Engineer: The target is a response regulator from Hyphomicrobium, possibly one domain of it.
Target sequence: MPATDSSVELQGWKVLVVEDEPLEALDYCDRLSEAGAEIVGPFDSASEALEVVAREPVDVALLDYALADKTSEELQTALETRHIPFVVLTGYPRVLVRRDNQQMVLSKPISPHLLCKTIKAAAMGAVR
Starting design, an 87-residue minibinder: SDDDVQVVRVLKAMEFEDDKGELRRVTLVLEFRFDDDDDGDDSYVTVYVTDEDGEIVETIDHDNPNVKNAAYKQIDDNEEIIRILLN

Co-folded model of the target and the binder:
């Protein structure tokens, strides 16, 4: 189904991208930028992303669950504290939830359309 | 074209009283499946409960009234997410 050629469903939103695989990070950023998002990142480490969210506005985040030397769980906690919605990307069949807050999880591999739609859903769900 | 199923899950940790009256910490899963190889662009939502390992808890299935009540609440709380994902 063709979308409108002015696919700017993320226009005006600042999207944090945290992914330590460079080609995946580039692909996600390209897809999100094409939908109108302003990309914050990409960052390949949770530590760098933590510093950025403390000082920069972020509307919604896209996080790989597993980063080079740890999971993104600490970053998820920081985002929740700041009321920033996020989508967790995973290659695993299921992701265990240990949080009081709900979590949106998107399974890899992922189409560009569903990536943008899921980010929009996360951002809009937090604002309602 | 290939059979690719795309999946989005909304996960919420909760406690459920199972059929034996025991309180269990589980995950309520609202699962969206998008099958782009179907003729009708069928997407659908299922609800189920898993343990800490991601296994479906058979004593707390989607026909359980506690699951149904929790699912209704999660659906109500996430109306906008559902609207966006299914349209």
């Amino acid at each position: 189904m063709p979308a409108t050629d002015s696919s700017v469903e993320l226009q005006g939103w600042k999207v944090l991208v945290v992914e330590d695989e460079p080609l995946e990070a580039l692909d996600y950023c390209d897809r999100l930028s094409e939908a109108g998002a302003e990309i914050v990142g990409p960052f390949d480490s949770a530590s760098e992303a933590l510093e950025v969210v403390a000082r920069e506005p972020v509307d919604v985040a896209l996080l790989d669950y597993a980063l080079a030397d740890k999971t993104s769980e600490e970053l998820q906690t920081a985002l929740e504290t700041r009321h920033i919605p996020f989508v967790v990307l995973t290659g695993y069949p299921r992701v265990l939830v240990r949080r009081d807050n709900q979590q949106m999880v998107l399974s890899k591999p992922i189409s560009p359309h569903l990536l943008c739609k899921t980010i929009k859903a996360a951002a809009m769900g937090a604002v309602r | 074209s290939d059979d690719d199923v795309q999946v989005v899950r909304v996960l919420k940790a909760m406690e459920f009283e199972d059929d034996k009256g025991e309180l269990r910490r589980v995950t309520l899963v609202l699962e969206f499946r998008f099958d782009d190889d179907d003729d009708g662009d069928d997407s659908y939502v299922t609800v189920y409960v898993t343990d800490e390992d991601g296994e479906i808890v058979e004593t707390i299935d989607h026909d359980n009234p506690n699951v149904k009540n929790a699912a209704y609440k999660q659906i109500d709380d996430n109306e906008e997410i559902i609207r966006i994902l299914l349209n």
The structures, and the direction of every change in binding, are computed predictions that no measurement has confirmed. Is this binder a worse binder after p.Gln6Ile/p.Val10Ser/p.Leu11Tyr than the parent, here the starting design, is?

Analyst: Yes, it is predicted to bind far worse, so the parent stays. All three mutations sit on the binder's first strand. In the parent, Gln6 hydrogen-bonds to the backbone of the target's Pro109 and Ser111 and packs against Ile110 and Leu114. Val10 lies on Gln102, and Leu11 packs among Val95, Val97 and Val105. The variant has no reliable modelled placement, so its new contacts can't be read. One likely factor is that Ile6 has no polar group to replace the hydrogen bonds of Gln6.

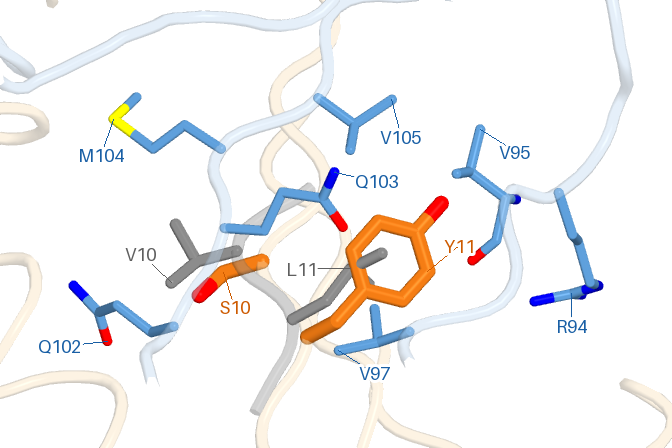
Close-up of p.Val10Ser and p.Leu11Tyr laid onto the parent's pose, old side chains gray, new ones orange and target residues blue, including Val95, Val97, Gln102 and Val105. In every panel, a dashed line is a polar contact in that particular model; the discussion ignores those that don't recur across predictions.

Engineer: Would one anticipate the p.Glu52Gln/p.Glu80Asn/p.Leu85Phe design to bind the target less well than the parent?

Analyst: Yes, much weaker binding is anticipated from the predictions, and the parent is kept. Glu52, in a loop, only brushes the target's Leu96. On the binder's helix, Glu80 packs on Met124, while Leu85 packs on Lys117, Thr118 and Ala121 and its backbone hydrogen-bonds to Lys117. The model gives no dependable pose for the variant. Phe85 is larger than leucine and may crowd its pocket, though the three mutations can't be separated.

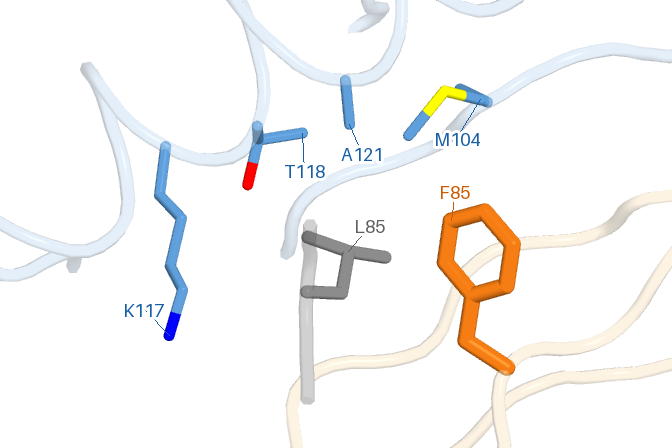
Close-up of p.Leu85Phe laid onto the parent's pose, with target residues Met104, Lys117, Thr118 and Ala121.

Engineer: True or false: the p.Val10Thr/p.Asp51Asn/p.Glu80Asp/p.Leu86Phe design would outperform the parent in binding the target.

Analyst: False, it is predicted to underperform, and it is not carried forward. Thr10 still packs on the target's Gln102 and adds Met104. Asp80 loses the helix's contact with Met124, perhaps because its side chain is shorter than glutamate's. Residue 51, in a loop, has no steady contact either way, and Phe86 only grazes Lys117. New hydrogen bonds from Gln74 to Gln102 and from the backbone of Asn87 to Lys117 don't rescue the prediction.

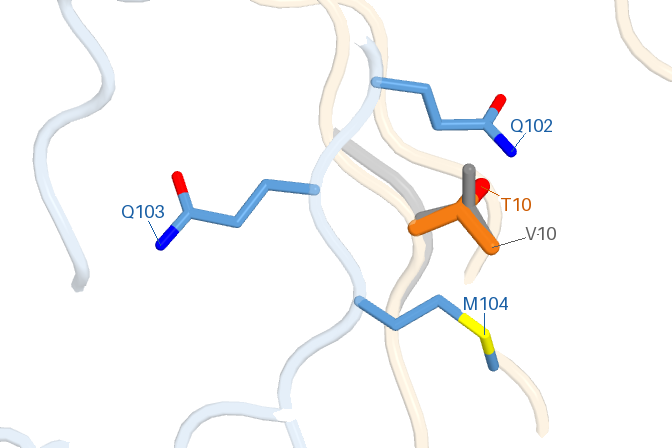
Close-up of p.Val10Thr with target residues Gln102, Gln103 and Met104.

Engineer: Will p.Val10Glu/p.Thr27Leu/p.Asp76Leu let the binder engage the target more strongly?

Analyst: No, far less strongly, according to the predictions; the parent remains. Val10 packs on the target's Gln102, Thr27 on the second strand packs on Val97, and Asp76 on the helix lightly touches Arg128. The variant can't be placed with confidence. Glu10 puts a charge where a small nonpolar side chain packed, which may contribute.

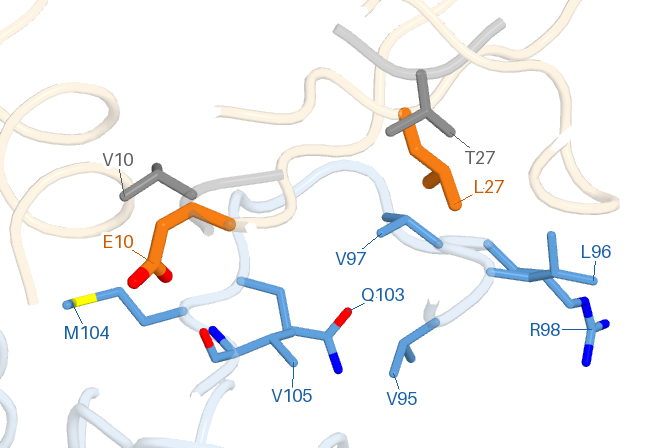
Close-up of p.Val10Glu and p.Thr27Leu laid onto the parent's pose, with target residues including Val97, Arg98, Gln103 and Met104.

Engineer: Is this binder a worse binder after p.Val7His/p.Arg9Tyr/p.Leu11Phe/p.Asn66Gln than the parent is?

Analyst: No, it is predicted to bind better, and all four mutations carry forward into a new parent. His7 keeps the backbone pairing with the target's Ser107. Tyr9 gives up arginine's hydrogen bonds to Ser107 and the backbone of Pro93, but packs on Pro93 and stays paired with Val105. Phe11 stays paired with Gln103 and on Val105, exchanging Val95 and Val97 for Arg98. Gln66, on the helix, has no steady contact. Tyr9's aromatic ring may suit Pro93, but no single mutation can claim the gain.

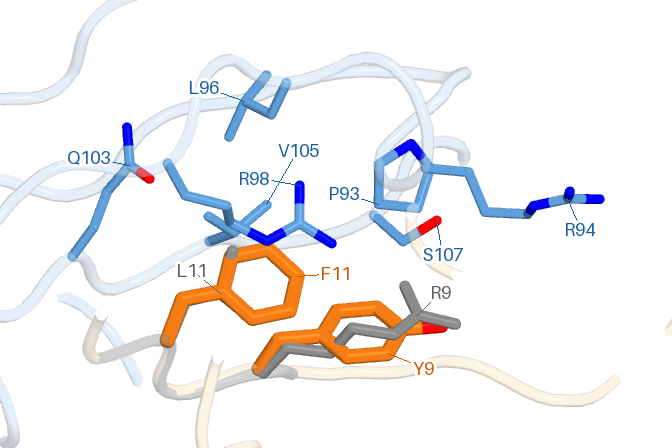
Close-up of p.Arg9Tyr and p.Leu11Phe with target residues including Pro93, Arg98, Gln103, Val105 and Ser107.

Engineer: Would one anticipate the p.Gln6Glu/p.His7Glu/p.Glu55Tyr/p.Gln74Met design to bind the target less well than the parent?

Analyst: No, comparable binding is anticipated by the model, so the parent stays. Glu6 keeps the hydrogen bond to the backbone of the target's Ser111 and adds another to Ser111, but leaves Ile110. Glu7 preserves the pairing with Ser107. Tyr55, in a loop, loses glutamate's salt bridge with Arg94. Met74 touches Gln102 as lightly as Gln74 did, and Leu85 gains Met104. These gains and losses may roughly cancel.

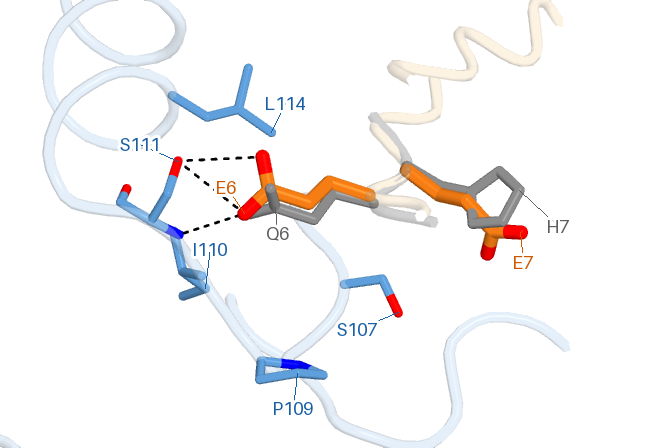
Close-up of p.Gln6Glu and p.His7Glu with target residues Ser107, Pro109, Ile110, Ser111 and Leu114.

Engineer: True or false: the p.Asp4Gly/p.Val10Ile/p.Phe11Leu/p.Asn69Ala design would outperform the parent.

Analyst: False, the two are predicted to tie, and the parent is retained. Leu11 exchanges the target's Arg98 for Val97 while keeping Val105 and the pairing with Gln103; another nonpolar side chain may serve nearly as well here. Ile10 lightly touches Gln102, Gln103 and Met104. Positions 4 and 69 have no steady contacts. Elsewhere, Thr27 gains Val97 and Gln74 a hydrogen bond to Gln102, while Val8 loses Met104, Ile84 loses Lys120 and Leu85 loses its packing on Lys117.

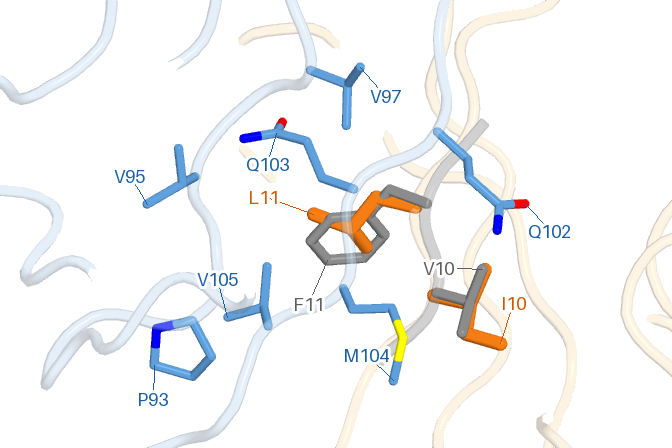
Close-up of p.Val10Ile and p.Phe11Leu with target residues including Val97, Gln102, Gln103, Met104 and Val105.

Engineer: Will p.Val10Ile/p.Ala13Pro/p.Gln74Leu let the binder engage the target more strongly?

Analyst: No, about as strongly, by prediction, so nothing carries forward. Ile10 still packs on the target's Gln102, and Leu74 brushes it as Gln74 did. Pro13 loses alanine's backbone pairing with Arg99 and packs on Asp100 instead. Arg25 gains a hydrogen bond to the backbone of Arg99, which may compensate. Leu85 packs on Met104 rather than Lys117.

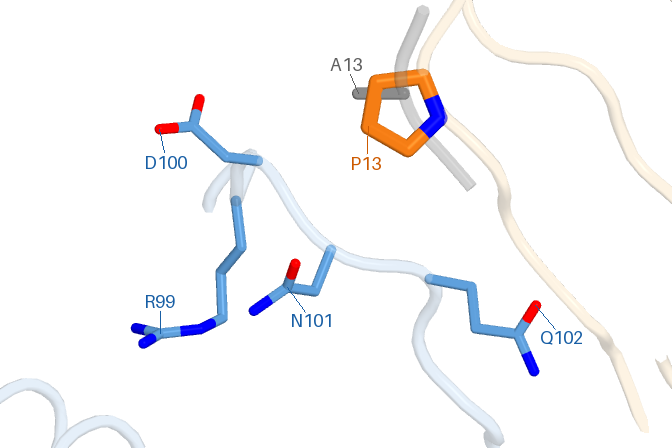
Close-up of p.Ala13Pro with target residues Arg99, Asp100, Asn101 and Gln102.

Engineer: Is this binder a worse binder after p.Glu55Tyr/p.Glu80Tyr/p.Ile84Val/p.Leu85Met than the parent is?

Analyst: Yes, it is predicted to bind far worse, and the parent holds. Three mutations fall on the helix, where Glu80 packs on the target's Met124, Ile84 on Lys120, Ala121 and Met124, and Leu85 on Lys117, Thr118 and Ala121. The fourth removes Glu55, which forms a salt bridge with Arg94. No trustworthy pose emerges. Val84 is smaller than isoleucine and may fill its contact less well.

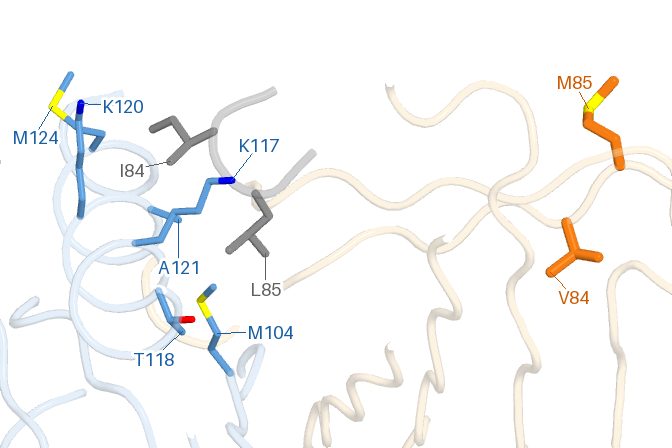
Close-up of p.Ile84Val and p.Leu85Met laid onto the parent's pose, with target residues including Lys117, Lys120, Ala121 and Met124.

Engineer: Would one anticipate the p.Ala13Pro/p.Ile60Tyr/p.Asn69Ala/p.Glu80Lys design to bind the target less well than the parent?

Analyst: Yes, far weaker binding is anticipated computationally; the parent is unchanged. The binder moves on the target. Pro13 loses the pairing with Arg99 and packs on Arg99 and Asp100, while Lys80 still packs on Met124. Tyr60 and Ala69 make no steady contact. Gln6 loses Leu114 and its hydrogen bond to the backbone of Ser111, and His7 loses its pairing with Ser107; Tyr9 gains Met104. The weakened first strand plausibly explains the drop, but which mutation moves the binder is unclear.

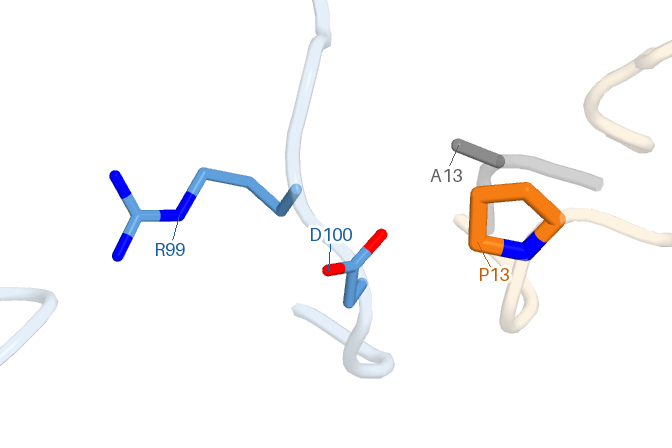
Close-up of p.Ala13Pro with target residues Arg99 and Asp100.

Engineer: True or false: the p.Gln6Met/p.Tyr9Val/p.Lys12Glu/p.Leu85Ile design would outperform the parent.

Analyst: False, it is predicted to underperform by a wide margin, leaving the parent in place. Gln6 bonds to the backbone of the target's Ser111 and packs on Ile110 and Leu114. Tyr9 packs on Pro93, Lys12 brushes Arg99, Asp100 and Gln102, and Leu85 packs on the target's helix. The variant's pose is too uncertain to show what replaces these. Val9 is smaller than tyrosine and may cover Pro93 poorly.

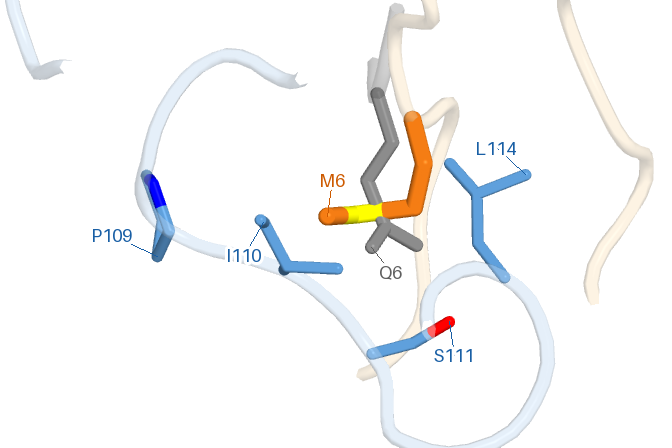
Close-up of p.Gln6Met with target residues Pro109, Ile110, Ser111 and Leu114.

Engineer: Will p.His7Asn/p.Phe11Lys/p.Tyr72Glu let the binder engage the target more strongly?

Analyst: No, less strongly, the predictions say, so the parent stays. Asn7 keeps its pairing with the target's Ser107 and adds a backbone hydrogen bond there. Lys11 stays paired with Gln103 and reaches the backbone of Pro93, but loses the packing on Arg98 and Val105. Residue 72, on the helix, has no steady contact. Gln74 gains a hydrogen bond to Gln102, while Val8 loses Met104 and Leu85 its packing on Lys117. A charged side chain probably suits position 11 less than a nonpolar one.

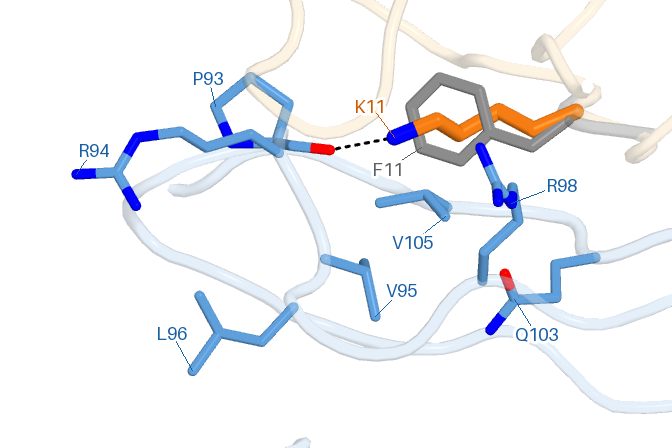
Close-up of p.Phe11Lys with target residues including Pro93, Arg98, Gln103 and Val105.

Engineer: Is this binder a worse binder after p.Val10Ile/p.Thr27Asp/p.Phe34Trp/p.Ile81Phe than the parent is?

Analyst: Yes, much worse, as predicted, and the parent is kept. Val10 packs on the target's Gln102. On the second strand, Thr27 packs on Arg98 and Phe34 on Leu114. On the helix, Ile81 packs on Met104, Ala121 and Gly125. The variant yields no settled pose. Phe81 is bulkier than isoleucine and may be too large beside Ala121 and Gly125.

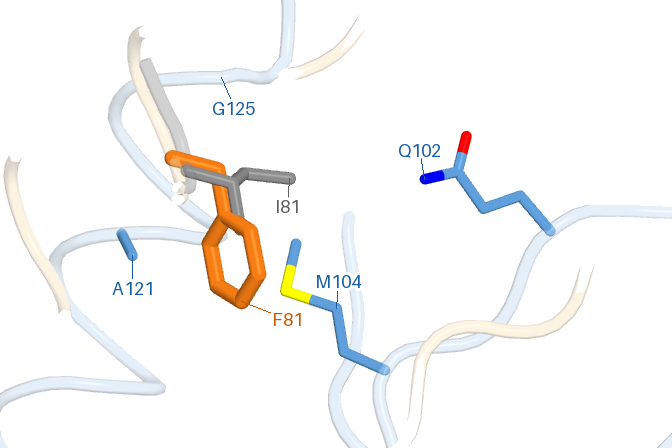
Close-up of p.Ile81Phe with target residues Gln102, Met104, Ala121 and Gly125.

Engineer: Would one anticipate the p.Phe11Met/p.Ile81Leu/p.Leu85Ile/p.Asn87Tyr design to bind the target less well than the parent?

Analyst: Yes, far weaker binding is anticipated by the model, and the parent remains. Met11 keeps its pairing with Gln103 but packs on Leu96 instead of Arg98 and Val105. Leu81 loses Gly125. Ile85 keeps only its backbone hydrogen bond to Lys117, losing all its packing. The backbone of Tyr87 gains a bond to Lys117, and Gln74 one to Gln102. Val8 exchanges Met104 and Thr118 for Leu106. The lost nonpolar packing probably outweighs the gains.

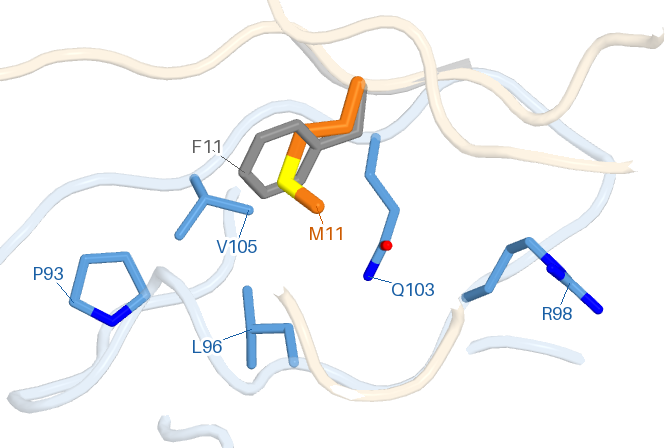
Close-up of p.Phe11Met with target residues Pro93, Leu96, Arg98, Gln103 and Val105.

Engineer: True or false: the p.Tyr9Trp/p.Arg25Tyr/p.Asn78Thr design would outperform the parent.

Analyst: False, it is predicted to fall far short, so it is set aside. Trp9 stays paired with the target's Val105 and packs on Val105 and Ser107, but leaves Pro93. Tyr25, on the second strand, packs on Arg98 and loses arginine's salt bridge with Asp100, having no charge to offer. Thr78, on the helix, loses asparagine's hydrogen bond to Gln102. The backbone of Asp76 picks up a bond to Gln102 and Asp77 packs on Gly125, while Ile81 leaves it.

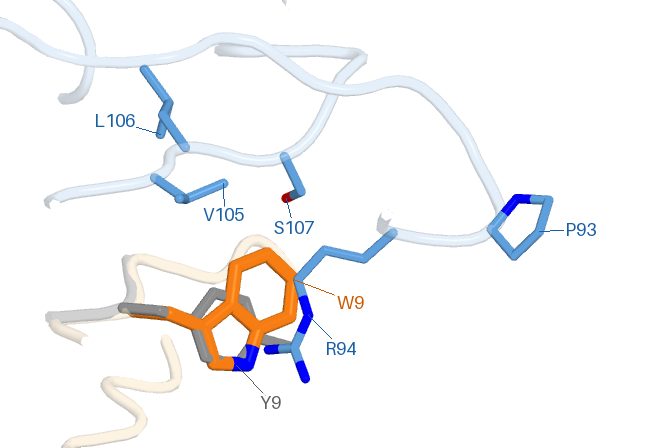
Close-up of p.Tyr9Trp with target residues Pro93, Arg94, Val105, Leu106 and Ser107.

Engineer: Will p.Asp38Gly/p.Gln74Leu/p.Glu80Lys let the binder engage the target more strongly?

Analyst: Yes, more strongly, by prediction; all three mutations carry forward into a new parent. Lys80 keeps glutamate's packing on the target's Met124 and adds hydrogen bonds to the backbone of Met124 and Val127. Gly38, in a loop, has no steady contact, and Leu74 brushes Gln102 as before. The new hydrogen bonds may explain the gain, though the mutations were not separated.

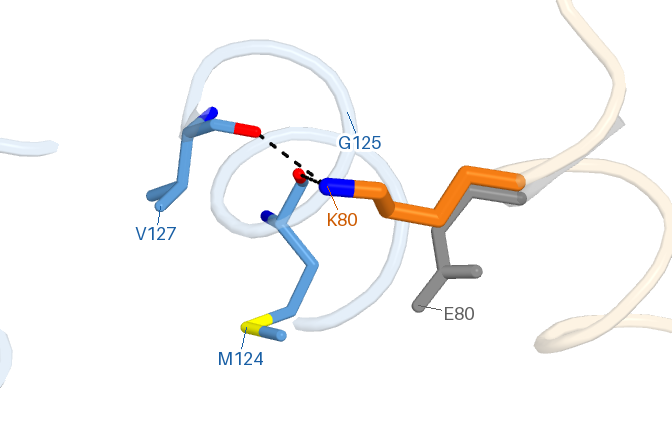
Close-up of p.Glu80Lys with target residues Met124, Gly125 and Val127.

Engineer: Is this binder a worse binder after p.Tyr9Gly/p.Phe11Gln/p.Lys80Trp than the parent is?

Analyst: Yes, it is predicted to bind far worse, and the parent stands. Gly9 keeps the pairing with the target's Val105 but loses all side-chain packing on Pro93 and Val105. Gln11 stays paired with Gln103 and on Val105, but leaves Arg98. Trp80 packs on Arg128, losing Met124 and both backbone hydrogen bonds. His7 gains a backbone bond to Ser107, while Val8 loses Thr118, Lys12 its bond to the backbone of Asp100, and Thr27 Arg98. Glycine's missing side chain is a likely part of the loss.

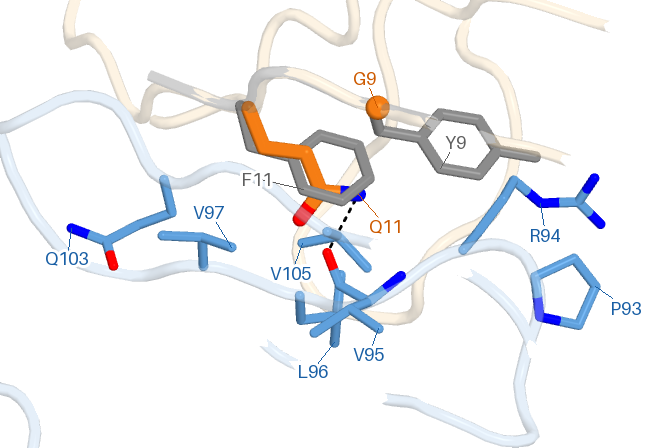
Close-up of p.Tyr9Gly and p.Phe11Gln with target residues including Pro93, Arg98, Gln103 and Val105.

Engineer: Which design is the overall best?

Analyst: The one that joins p.Val7His/p.Arg9Tyr/p.Leu11Phe/p.Asn66Gln with p.Asp38Gly/p.Gln74Leu/p.Glu80Lys. It is predicted to bind better than the starting design.
Final sequence: SDDDVQHVYVFKAMEFEDDKGELRRVTLVLEFRFDDDGDGDDSYVTVYVTDEDGEIVETIDHDNPQVKNAAYKLIDDNEKIIRILLN

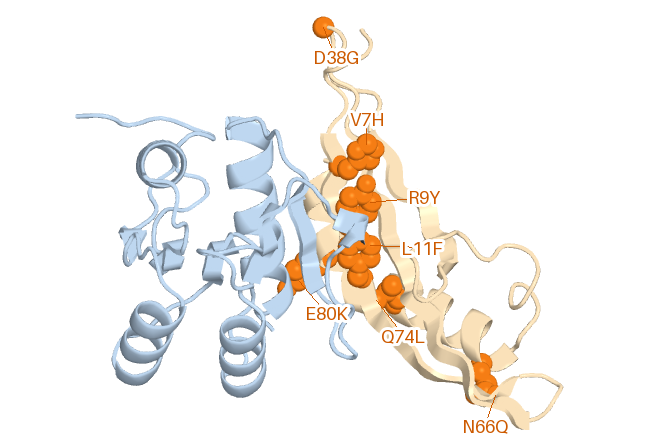
The whole final complex, target pale blue and binder pale orange, with side chains that differ from the start as orange spheres.

Engineer: What does this target want from a binder?

Analyst: The predictions favor a first strand that pairs with target residues 103 to 107 and presents suitable side chains. Position 6 favors a polar residue that can bond to Ser111: glutamine or glutamate holds up, while designs with isoleucine or methionine fall. Position 9 favors tyrosine against Pro93; designs with valine, tryptophan or glycine there do far worse. Position 11 favors phenylalanine or leucine, and lysine looks unsuitable. Position 10 accepts valine and, in two of three designs, isoleucine; designs with serine, threonine or glutamate lose ground.

On the helix, keep Ile81, Ile84 and Leu85 against the target's Met104, Lys117, Ala121 and Met124. Every design altering any of them is predicted to be far worse, even with similar nonpolar residues, though always alongside other mutations. Lysine at 80 looks useful when it reaches the backbone of Met124 and Val127, but it also appears in a design that shifts and weakens. Arg25 opposite Asp100 and Asn78 opposite Gln102 are worth keeping, on thinner evidence. Avoid proline at 13 as a default: one design tolerates it, another doesn't. Because the mutations came in groups, these are leanings to test one at a time.